The target was a head decoration protein, with this sequence: MRQSSTQIIDSQVNILKYNQYFLPVNLKVAKTAATLNSNGVLQAGTIVDSTGKAVNDGTAFGIVYEDVDFNNSTGTENAAVLIFGFIDASKLPVAPSDTAKAALNMIKFL

The starting binder was an antibody Fv: VH: QVQLVQSGAEVKKPGASVKVSCKASGYTFTSYLYHWVRQAPGQGLEWMGRILPKYNYQKYAPRLQDRVTMTRDTSTSTVYMELSSLRSEDTAVYYCARDEGEFFKLEGGMAYWGQGTTVTVSS VL: DVVMTQSPLSLPVTLGQPASISCKSSQSIDDEYFPLLLNWFQQRPGQSPRRLIYKASNRASGVPDRFSGSGSGTDFTLKISRVEAEDVGVYYCMQDLASPGTFGQGTRLEIK

The two are predicted to dock like this:
């Protein structure tokens, strides 16, 4: 089963300050590793390690760019994860710690 | 010294596709943005899109996104632009251009340009 | 898309006299946290474009010091202090802050 635009909430927050300069990479995320909200979603703006687990420390790998719906997943999903860009920190669900910011050295928090 | 050498002129019929190459030399290829810009006869410059070869990451002009594909071959240090479903309005000189610095340095600017490739679309 | 509007579109100039080309963006491209990615290009007859100015005011390597750029926000200017015969061509501004990158329509500089 595939998730698509039907899983995009009308109010999904755009965390980017500038849409010209960012770099998302695809990260394969196991459902068992993902940190899901009450809707079964890996939320956009979540700081994650390389497995897709929510972190807020020096293991940070990137920031989830778009919501990833795991409700009908049986294994893994592809997550678009920012490794470079200009982020509006006020729009993140969890405020980034100084150690997470240092680990995310190609991301500018504004 | 940075050089961008493009493939030769093409003559195409409407509905065909064209693939233009741009070979980079004189430096490490993969970490720079490569842009494609076209110029119809007697007209101005139109940005078509860009590719970052290291991540195979493209961004296309919205007007062209359904017809343009940009690819690369890292073993030959070459970027490609393919335009499909050609129309007479696609008759233009097609340029590749590289930014001054690596992508993450945000220096931008299309500092180096290829010699251009003339594509003529006629019935 | 950000629209870049140049004026004049045609600029006849007497040799040795100054020239000035305006470029206006439809929205501000000048930002507190991001480099001002406003460029000027020269295209001589029959040649590829050549970058003259980057980041609104910095001359590219090998560009004569008679060329200068200025501006901020939405209003940008390219100046040539004394036009020479080799300056004949078309001049384009371009912004690369907002996607997609966009060019002005060009200003044709001619010697009268």
């Amino acid at each position: 089963m595939r998730q698509s635009s039907t899983q995009i909430i009308d109010s999904q927050v755009n965390i980017l300050k500038y849409n010209q300069y960012f770099l998302p990479v695809n990260l394969k995320v196991a459902k068992t590793a993902a940190t899901l909200n009450s809707n079964g979603v890996l939320q956009a703006g979540t700081i994650v390690d390389s497995t897709g687990k929510a972190v807020n420390d020096g293991t940070a790998f990137g920031i989830v760019y778009e919501d990833v719906d795991f409700n009908n997943s049986t294994g893994t999903e592809n997550a678009a994860v920012l490794i470079f860009g200009f982020i509006d920190a006020s729009k993140l669900p969890v405020a980034p710690s100084d150690t997470a910011k240092a680990a995310l050295n190609m991301i500018k928090f504004l | 010294q940075v050089q961008l050498v493009q493939s030769g002129a093409e003559v195409k019929k409407p509905g065909a596709s064209v693939k233009v190459s741009c070979k980079a030399s004189g430096y490490t290829f993969t970490s720079y943005l490569y842009h494609w810009v076209r110029q119809a006869p007697g007209q101005g410059l139109e940005w078509m899109g860009r590719i970052l070869p290291k991540y195979n990451y493209q961004k296309y002009a919205p007007r062209l996104q359904d017809r343009v594909t940009m690819t690369r071959d890292t073993s030959t240090s070459t970027v490609y632009m393919e335009l499909s479903s050609l129309r007479s309005e696609d008759t233009a000189v097609y340029y590749c251009a590289r930014d001054e610095g690596e992508f993450f340095k945000l220096e931008g600017g299309m500092a180096y340009w290829g010699q251009g490739t003339t594509v003529t679309v006629s019935s | 898309d950000v629209v870049m509007t140049q004026s004049p579109l045609s600029l006849p100039v007497t040799l040795g006299q100054p020239a000035s080309i305006s470029c206006k963006s439809s929205q501000s491209i000048d930002d507190e946290y991001f480099p001002l990615l406003l460029n000027w290009f020269q295209q001589r007859p029959g040649q590829s474009p050549r970058r003259l100015i980057y980041k609104a005011s910095n001359r590219a390597s090998g560009v004569p010091d008679r060329f200068s750029g200025s501006g901020s926000g939405t209003d940008f200017t390219l100046k040539i202090s004394r036009v020479e015969a080799e300056d004949v061509g078309v001049y384009y501004c371009m912004q690369d802050l907002a996607s997609p990158g966009t060019f002005g329509q060009g200003t044709r500089l001619e010697i009268k």

The site ran from a target loop, Lys17 to Phe22, into a strand carrying Leu23, Pro24 and Val25, and took in Phe84, Phe86 and Leu110 on other strands. I'll prefix antibody residues with H: for the heavy chain and L: for the light, leave target residues unprefixed, and number each chain sequentially. Every structure and outcome here was predicted by a structural model, so the effects are probable but have not been measured.

## Trial 1

Mutating H: lysine 105 to phenylalanine and L: serine 99 to glycine made predicted affinity far lower. L:Ser99 had hydrogen-bonded to Gln20, while H:Lys105 had no stable partner. The variant could not be placed reliably on the target, so the cause stayed unclear, and the starting design remained the current lead.

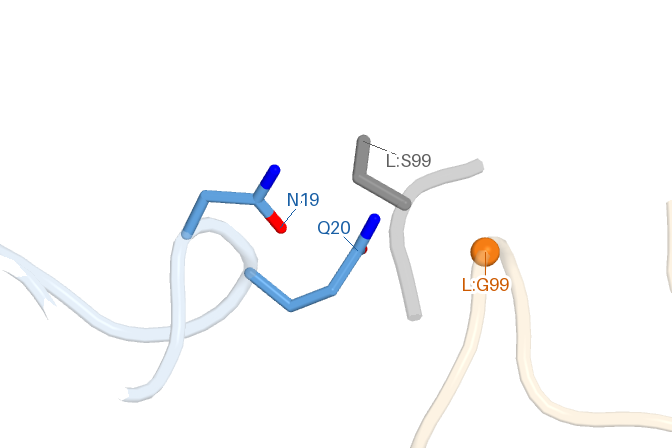
L: serine 99 to glycine near Asn19 and Gln20, with the old side chain gray, the new one orange and target residues blue. Only one of the repeated predictions is pictured each time, with dashes for its possible hydrogen bonds; a bond that most other predictions lack is treated as absent in the text.

## Trial 2

With L: phenylalanine 34 to leucine and L: leucine 37 to methionine, predicted affinity was higher, and both were kept. Their partners were unchanged: Tyr18, Tyr21 and Phe86 for L:Leu34, and Tyr21 for L:Met37. Elsewhere, H:Leu52 reached Leu23, and H:Tyr57 lost its hydrogen bond to the Phe22 backbone. Perhaps the new aliphatic pair fitted better among the target's rings.

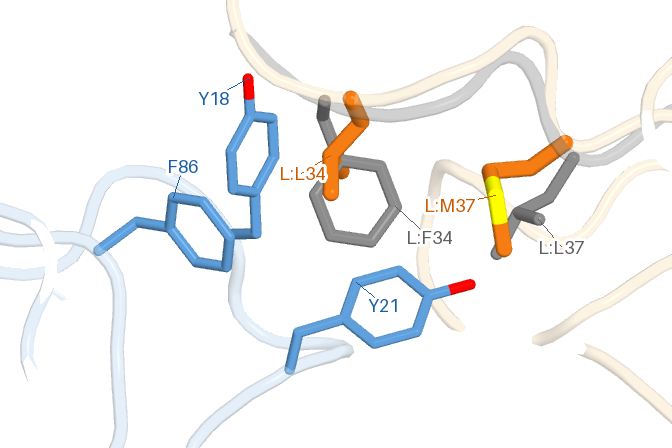
L: phenylalanine 34 to leucine and L: leucine 37 to methionine, with Tyr18, Tyr21 and Phe86.

## Trial 3

Next came H: arginine 50 to leucine with L: proline 100 to lysine, and predicted affinity fell below the current lead's. H:Arg50 had hydrogen-bonded to the Gln20 backbone, and L:Pro100 had grazed that residue; neither replacement held a contact. H:Lys59 also lost its bond to Asn19. Leucine's side chain cannot donate a hydrogen bond, a plausible cause, though neither mutation was tested alone.

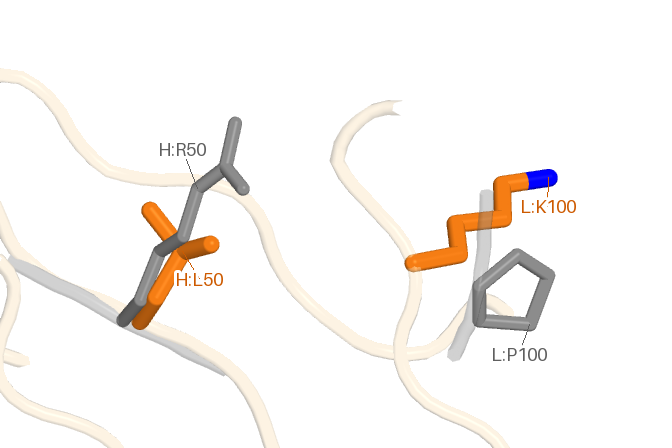
H: arginine 50 to leucine and L: proline 100 to lysine, with the old binder overlaid on the new pose.

## Trial 4

Changing L: alanine 98 to glutamate left predicted affinity about the same. Alanine had brushed Gln20, and glutamate only brushed Asn19 and Gln20. New hydrogen bonds elsewhere, to Tyr18 and Gln20, brought no evident benefit, and the mutation was dropped.

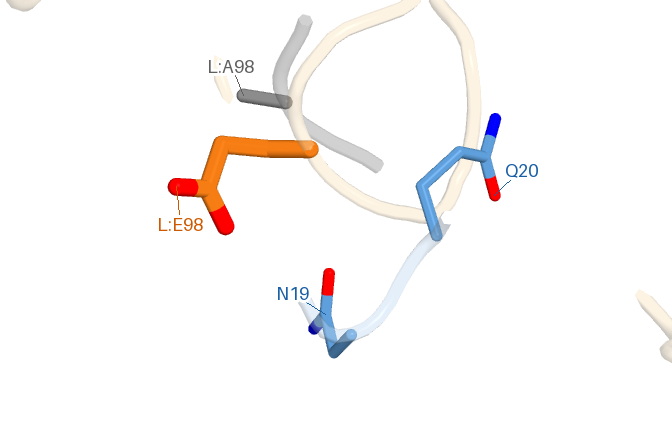
L: alanine 98 to glutamate, beside Asn19 and Gln20.

## Trial 5

Together, H: phenylalanine 104 to glutamate and L: serine 99 to asparagine made little difference to predicted affinity. Glutamate lay against Phe84 and Met106 as the ring had, suggesting that an aromatic was not essential there. L:Asn99 still touched Gln20, without serine's hydrogen bond or its Asn19 contact. Neither was kept.

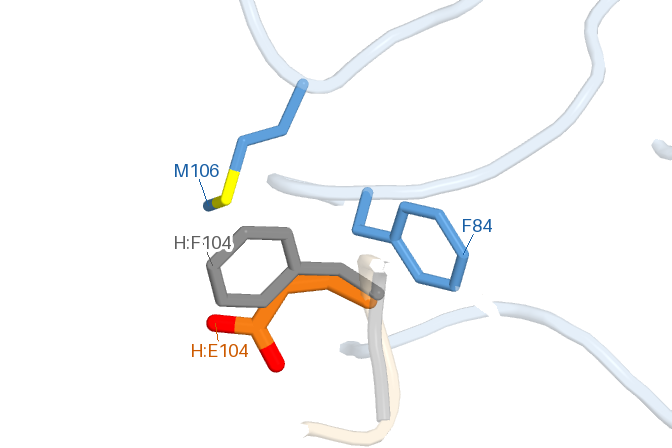
H: phenylalanine 104 to glutamate, with Phe84 and Met106.

## Trial 6

After mutation of L: tyrosine 33 to methionine, predicted affinity held steady. Both side chains rested against Tyr18, Phe86 and Leu110, so a flexible hydrophobic chain could apparently stand in for the ring. The current lead retained tyrosine.

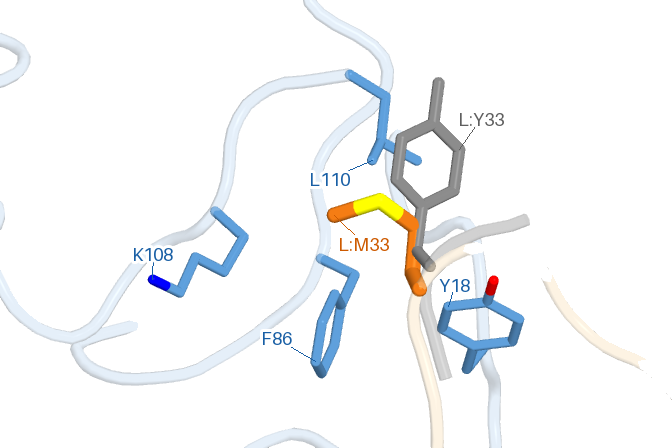
L: tyrosine 33 to methionine, among Tyr18, Phe86, Lys108 and Leu110.

## Trial 7

Pairing H: leucine 106 to tyrosine with L: glycine 101 to alanine gave similar predicted affinity, and neither was adopted. H:Tyr106 added Phe84 to leucine's partners, Tyr21 and Phe86, while L:Ala101, like glycine, only skimmed Gln20. Even a new salt bridge between L:Asp31 and Lys17 came without a net gain.

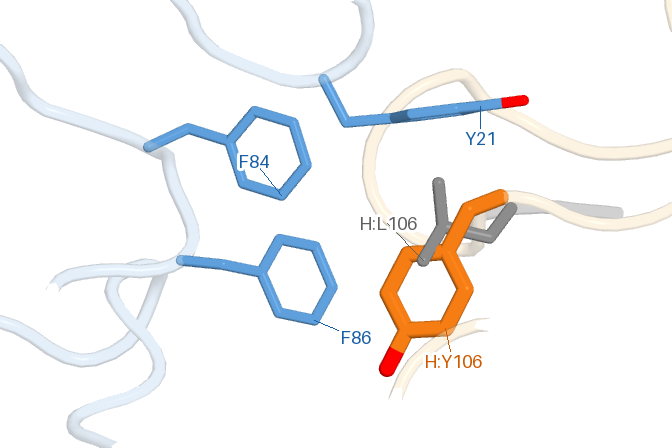
H: leucine 106 to tyrosine, with Tyr21, Phe84 and Phe86.

## Trial 8

The combination of H: leucine 106 to phenylalanine and L: proline 35 to phenylalanine lowered predicted affinity. H:Leu106 had touched Tyr21 and Phe86, L:Pro35 had no lasting contact, and the variant's pose was uncertain. Since H:Tyr106 had been tolerated, losing a proline that shaped the loop was one possible cause.

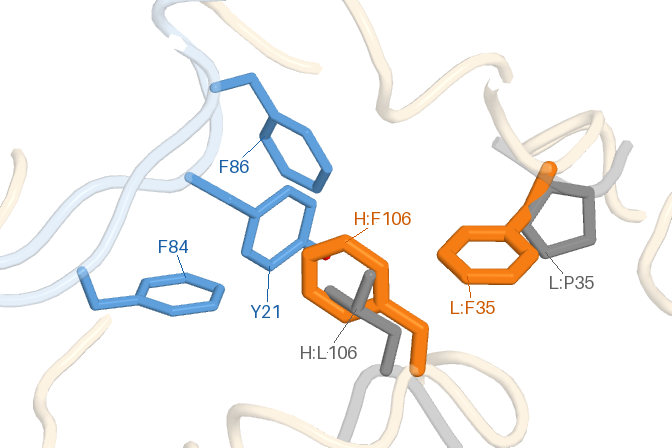
H: leucine 106 to phenylalanine and L: proline 35 to phenylalanine, with Tyr21, Phe84 and Phe86.

## Trial 9

A single mutation, H: tyrosine 57 to phenylalanine, gave higher predicted affinity and joined the current lead. This CDR-H2 ring stayed against Leu23 and Pro24 and now met Phe22, as did H:Phe103. Tyrosine's hydrogen bond had disappeared in trial 2, so removing the hydroxyl may have improved nonpolar packing at little cost.

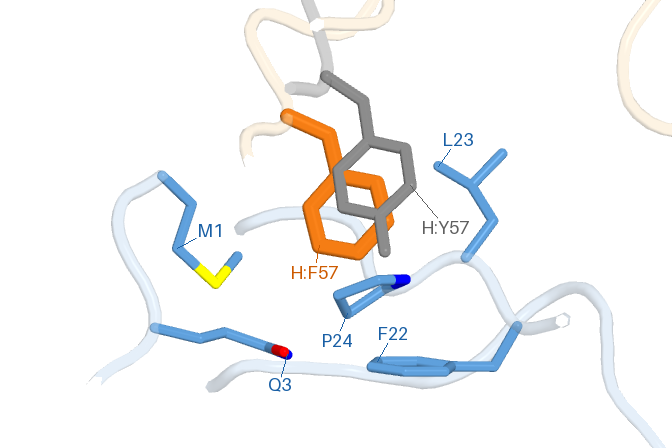
H: tyrosine 57 to phenylalanine, near Phe22, Leu23 and Pro24.

## Trial 10

Next door, H: asparagine 56 to aspartate left predicted affinity essentially unchanged. Neither residue engaged the target consistently, which probably explained why the added charge mattered so little. Asparagine stayed.

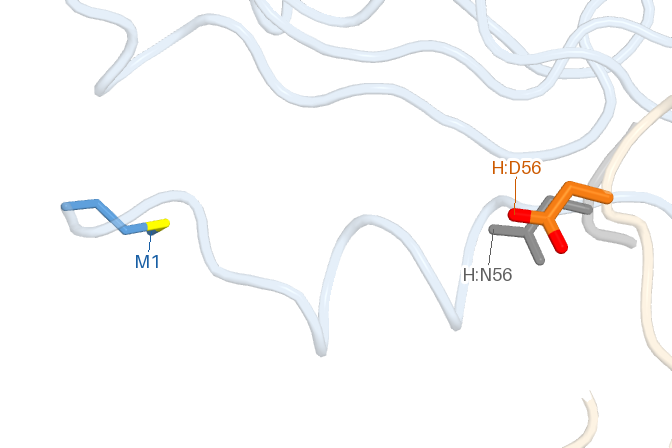
H: asparagine 56 to aspartate, with the target's Met1.

## Trial 11

For L: leucine 97 to phenylalanine, predicted affinity came out higher, and the mutation was carried forward. This CDR-L3 position leaned on Tyr18 before and after. With no new partner, the gain may have come from a broader, ring-against-ring contact.

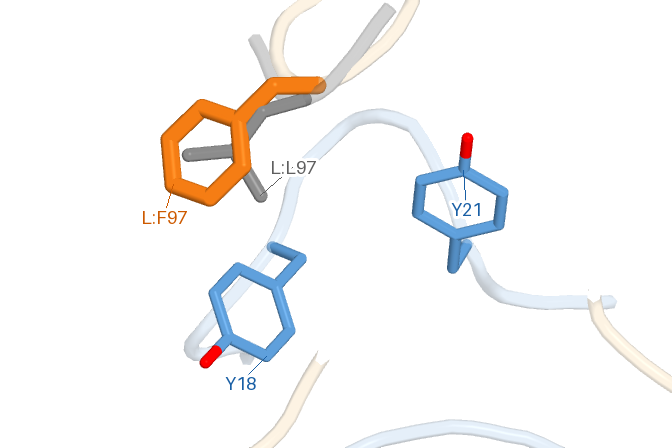
L: leucine 97 to phenylalanine, beside Tyr18 and Tyr21.

## Trial 12

Reverting L: leucine 34 to phenylalanine produced lower predicted affinity. Either residue touched Tyr18, Tyr21 and Phe86, but L:Tyr33 now lost Phe86 and H:Arg50 lost a hydrogen bond to Gln20, although L:Asp96 gained one to Tyr21. In this background, the larger ring may have nudged its neighbours aside.

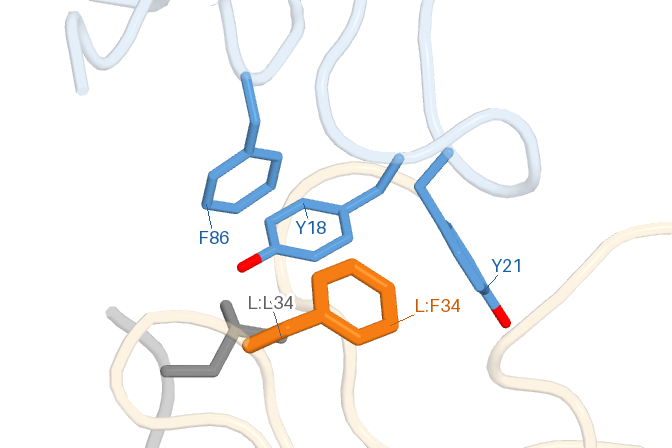
L: leucine 34 to phenylalanine, among Tyr18, Tyr21 and Phe86.

## Trial 13

Mutating L: aspartate 31 to tyrosine sent predicted affinity far lower. Aspartate had nestled against Tyr18 and hydrogen-bonded to it, whereas tyrosine found no stable partner. The binder shifted, gaining some contacts elsewhere while L:Tyr33 parted from Tyr18 and Phe86. The short carboxylate seemed to have anchored CDR-L1.

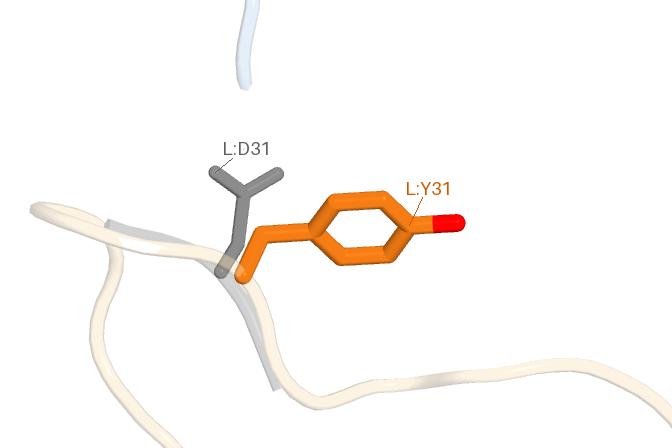
L: aspartate 31 to tyrosine, with the old binder overlaid on the new pose.

## Trial 14

With L: aspartate 31 to histidine and L: phenylalanine 97 to methionine, predicted affinity was far lower than the current lead's. Histidine touched Tyr18 without aspartate's hydrogen bond, and methionine left Tyr18, merely grazing Gln20 and Tyr21. Both gave up an interaction with the same ring, so either could have contributed.

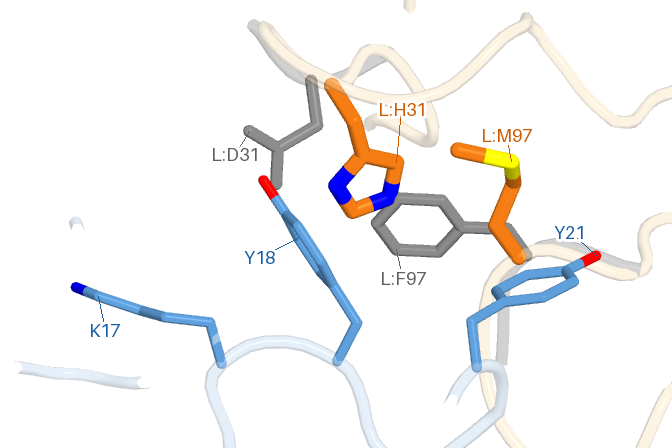
L: aspartate 31 to histidine and L: phenylalanine 97 to methionine, with Lys17, Tyr18 and Tyr21.

## Trial 15

Then H: lysine 59 to leucine and L: glycine 101 to isoleucine raised predicted affinity, and both entered the current lead. H:Leu59 traded lysine's hydrogen bond to the Asn19 backbone for packing against Phe22. L:Ile101 pressed against Gln20, which glycine had scarcely reached. Together, they apparently outweighed contacts lost between H:Arg50 and Gln20 and between L:Leu34 and Phe86.

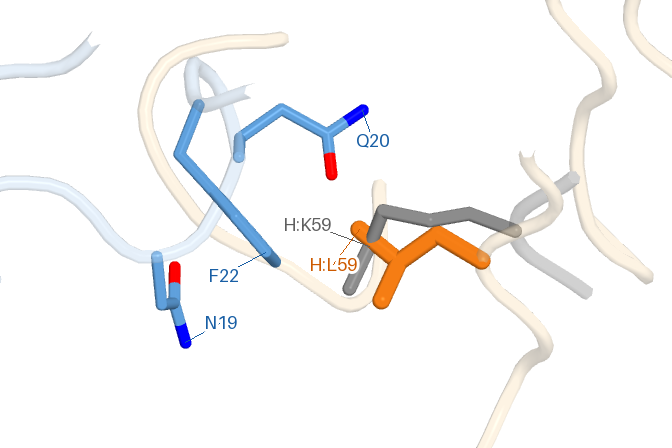
H: lysine 59 to leucine, near Asn19, Gln20 and Phe22.

## Trial 16

A double reversion, L: leucine 34 to phenylalanine and L: phenylalanine 97 to leucine, left predicted affinity about level and was not kept. L:Phe34 added Phe86 to Tyr18 and Tyr21, L:Leu97 still met Tyr18, and H:Phe103 lost Tyr21 and Phe22. The contacts did not explain why undoing earlier gains cost so little; those gains may have depended on the surrounding sequence.

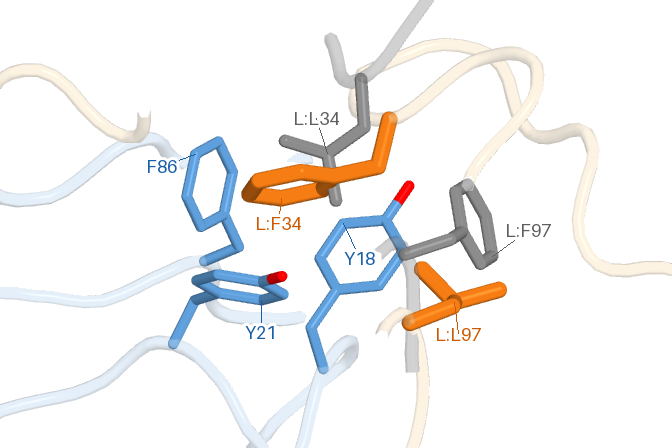
L: leucine 34 to phenylalanine and L: phenylalanine 97 to leucine, with Tyr18, Tyr21 and Phe86.

## Trial 17

Combining H: tyrosine 55 to arginine with L: aspartate 96 to threonine resulted in lower predicted affinity. Arginine kept tyrosine's contact with Leu23 but not Val25, and H:Phe103 lost Tyr21. L:Thr96 preserved aspartate's backbone hydrogen bond to Tyr21. A charge on the nonpolar strand was a reasonable suspect, though threonine could not be cleared.

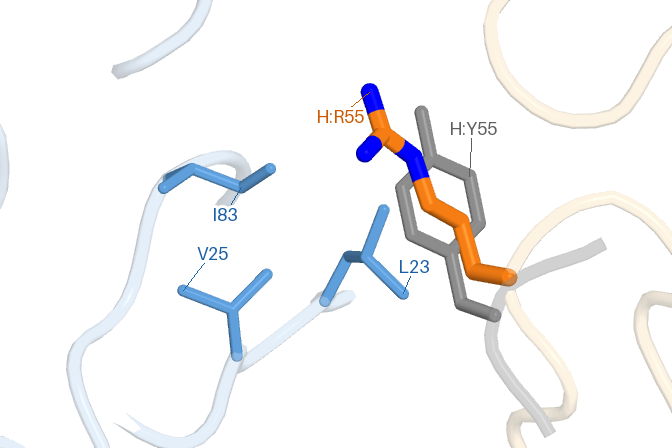
H: tyrosine 55 to arginine, with Leu23, Val25 and Ile83.

## The final design and its lessons

The best design came from trial 15, with far higher predicted affinity than the start and a confidently modelled interface. It carried H:Phe57, H:Leu59, L:Leu34, L:Met37, L:Phe97 and L:Ile101: VH: QVQLVQSGAEVKKPGASVKVSCKASGYTFTSYLYHWVRQAPGQGLEWMGRILPKYNFQLYAPRLQDRVTMTRDTSTSTVYMELSSLRSEDTAVYYCARDEGEFFKLEGGMAYWGQGTTVTVSS VL: DVVMTQSPLSLPVTLGQPASISCKSSQSIDDEYLPLMLNWFQQRPGQSPRRLIYKASNRASGVPDRFSGSGSGTDFTLKISRVEAEDVGVYYCMQDFASPITFGQGTRLEIK

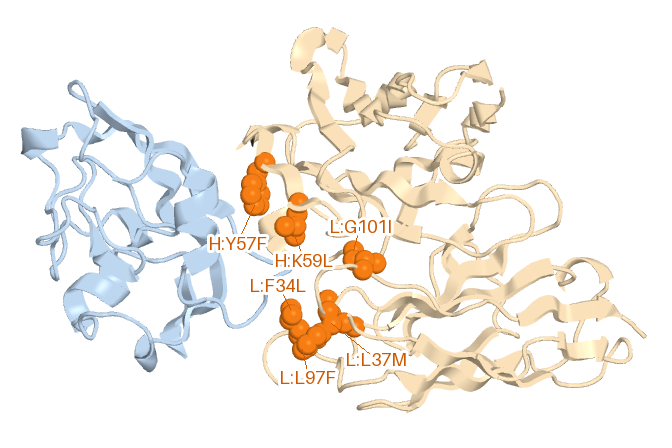
The final complex, with the target pale blue, the binder pale orange and side chains that differ from the start as orange spheres.

So what did this target want? The predictions favored nonpolar cover for Phe22 through Val25, from H:Tyr55, H:Phe57 and H:Leu59, with H:Phe57 preferred over tyrosine. They also favored hydrophobic side chains around Tyr18, Tyr21, Phe84 and Phe86, supplied by H:Phe103, H:Leu106, L:Tyr33, L:Leu34, L:Met37 and L:Phe97, although the advantages of L:Leu34 and L:Phe97 seemed to depend on context.

Along the target's loop, the favored arrangement kept hydrogen bonds from L:Asp31 to Tyr18, H:Arg50 to the Gln20 backbone and the L:Asp96 backbone to Tyr21, with L:Ser99 and L:Ile101 against Gln20.

The clearest thing to avoid was a ring in place of L:Asp31. Paired mutations cautioned, less firmly, against losing H:Arg50 or L:Pro35, giving up H:Tyr55 for a charge, or combining H:Phe105 with L:Gly99. Overall, the predictions favored closer hydrophobic packing, with that short aspartate still holding Tyr18.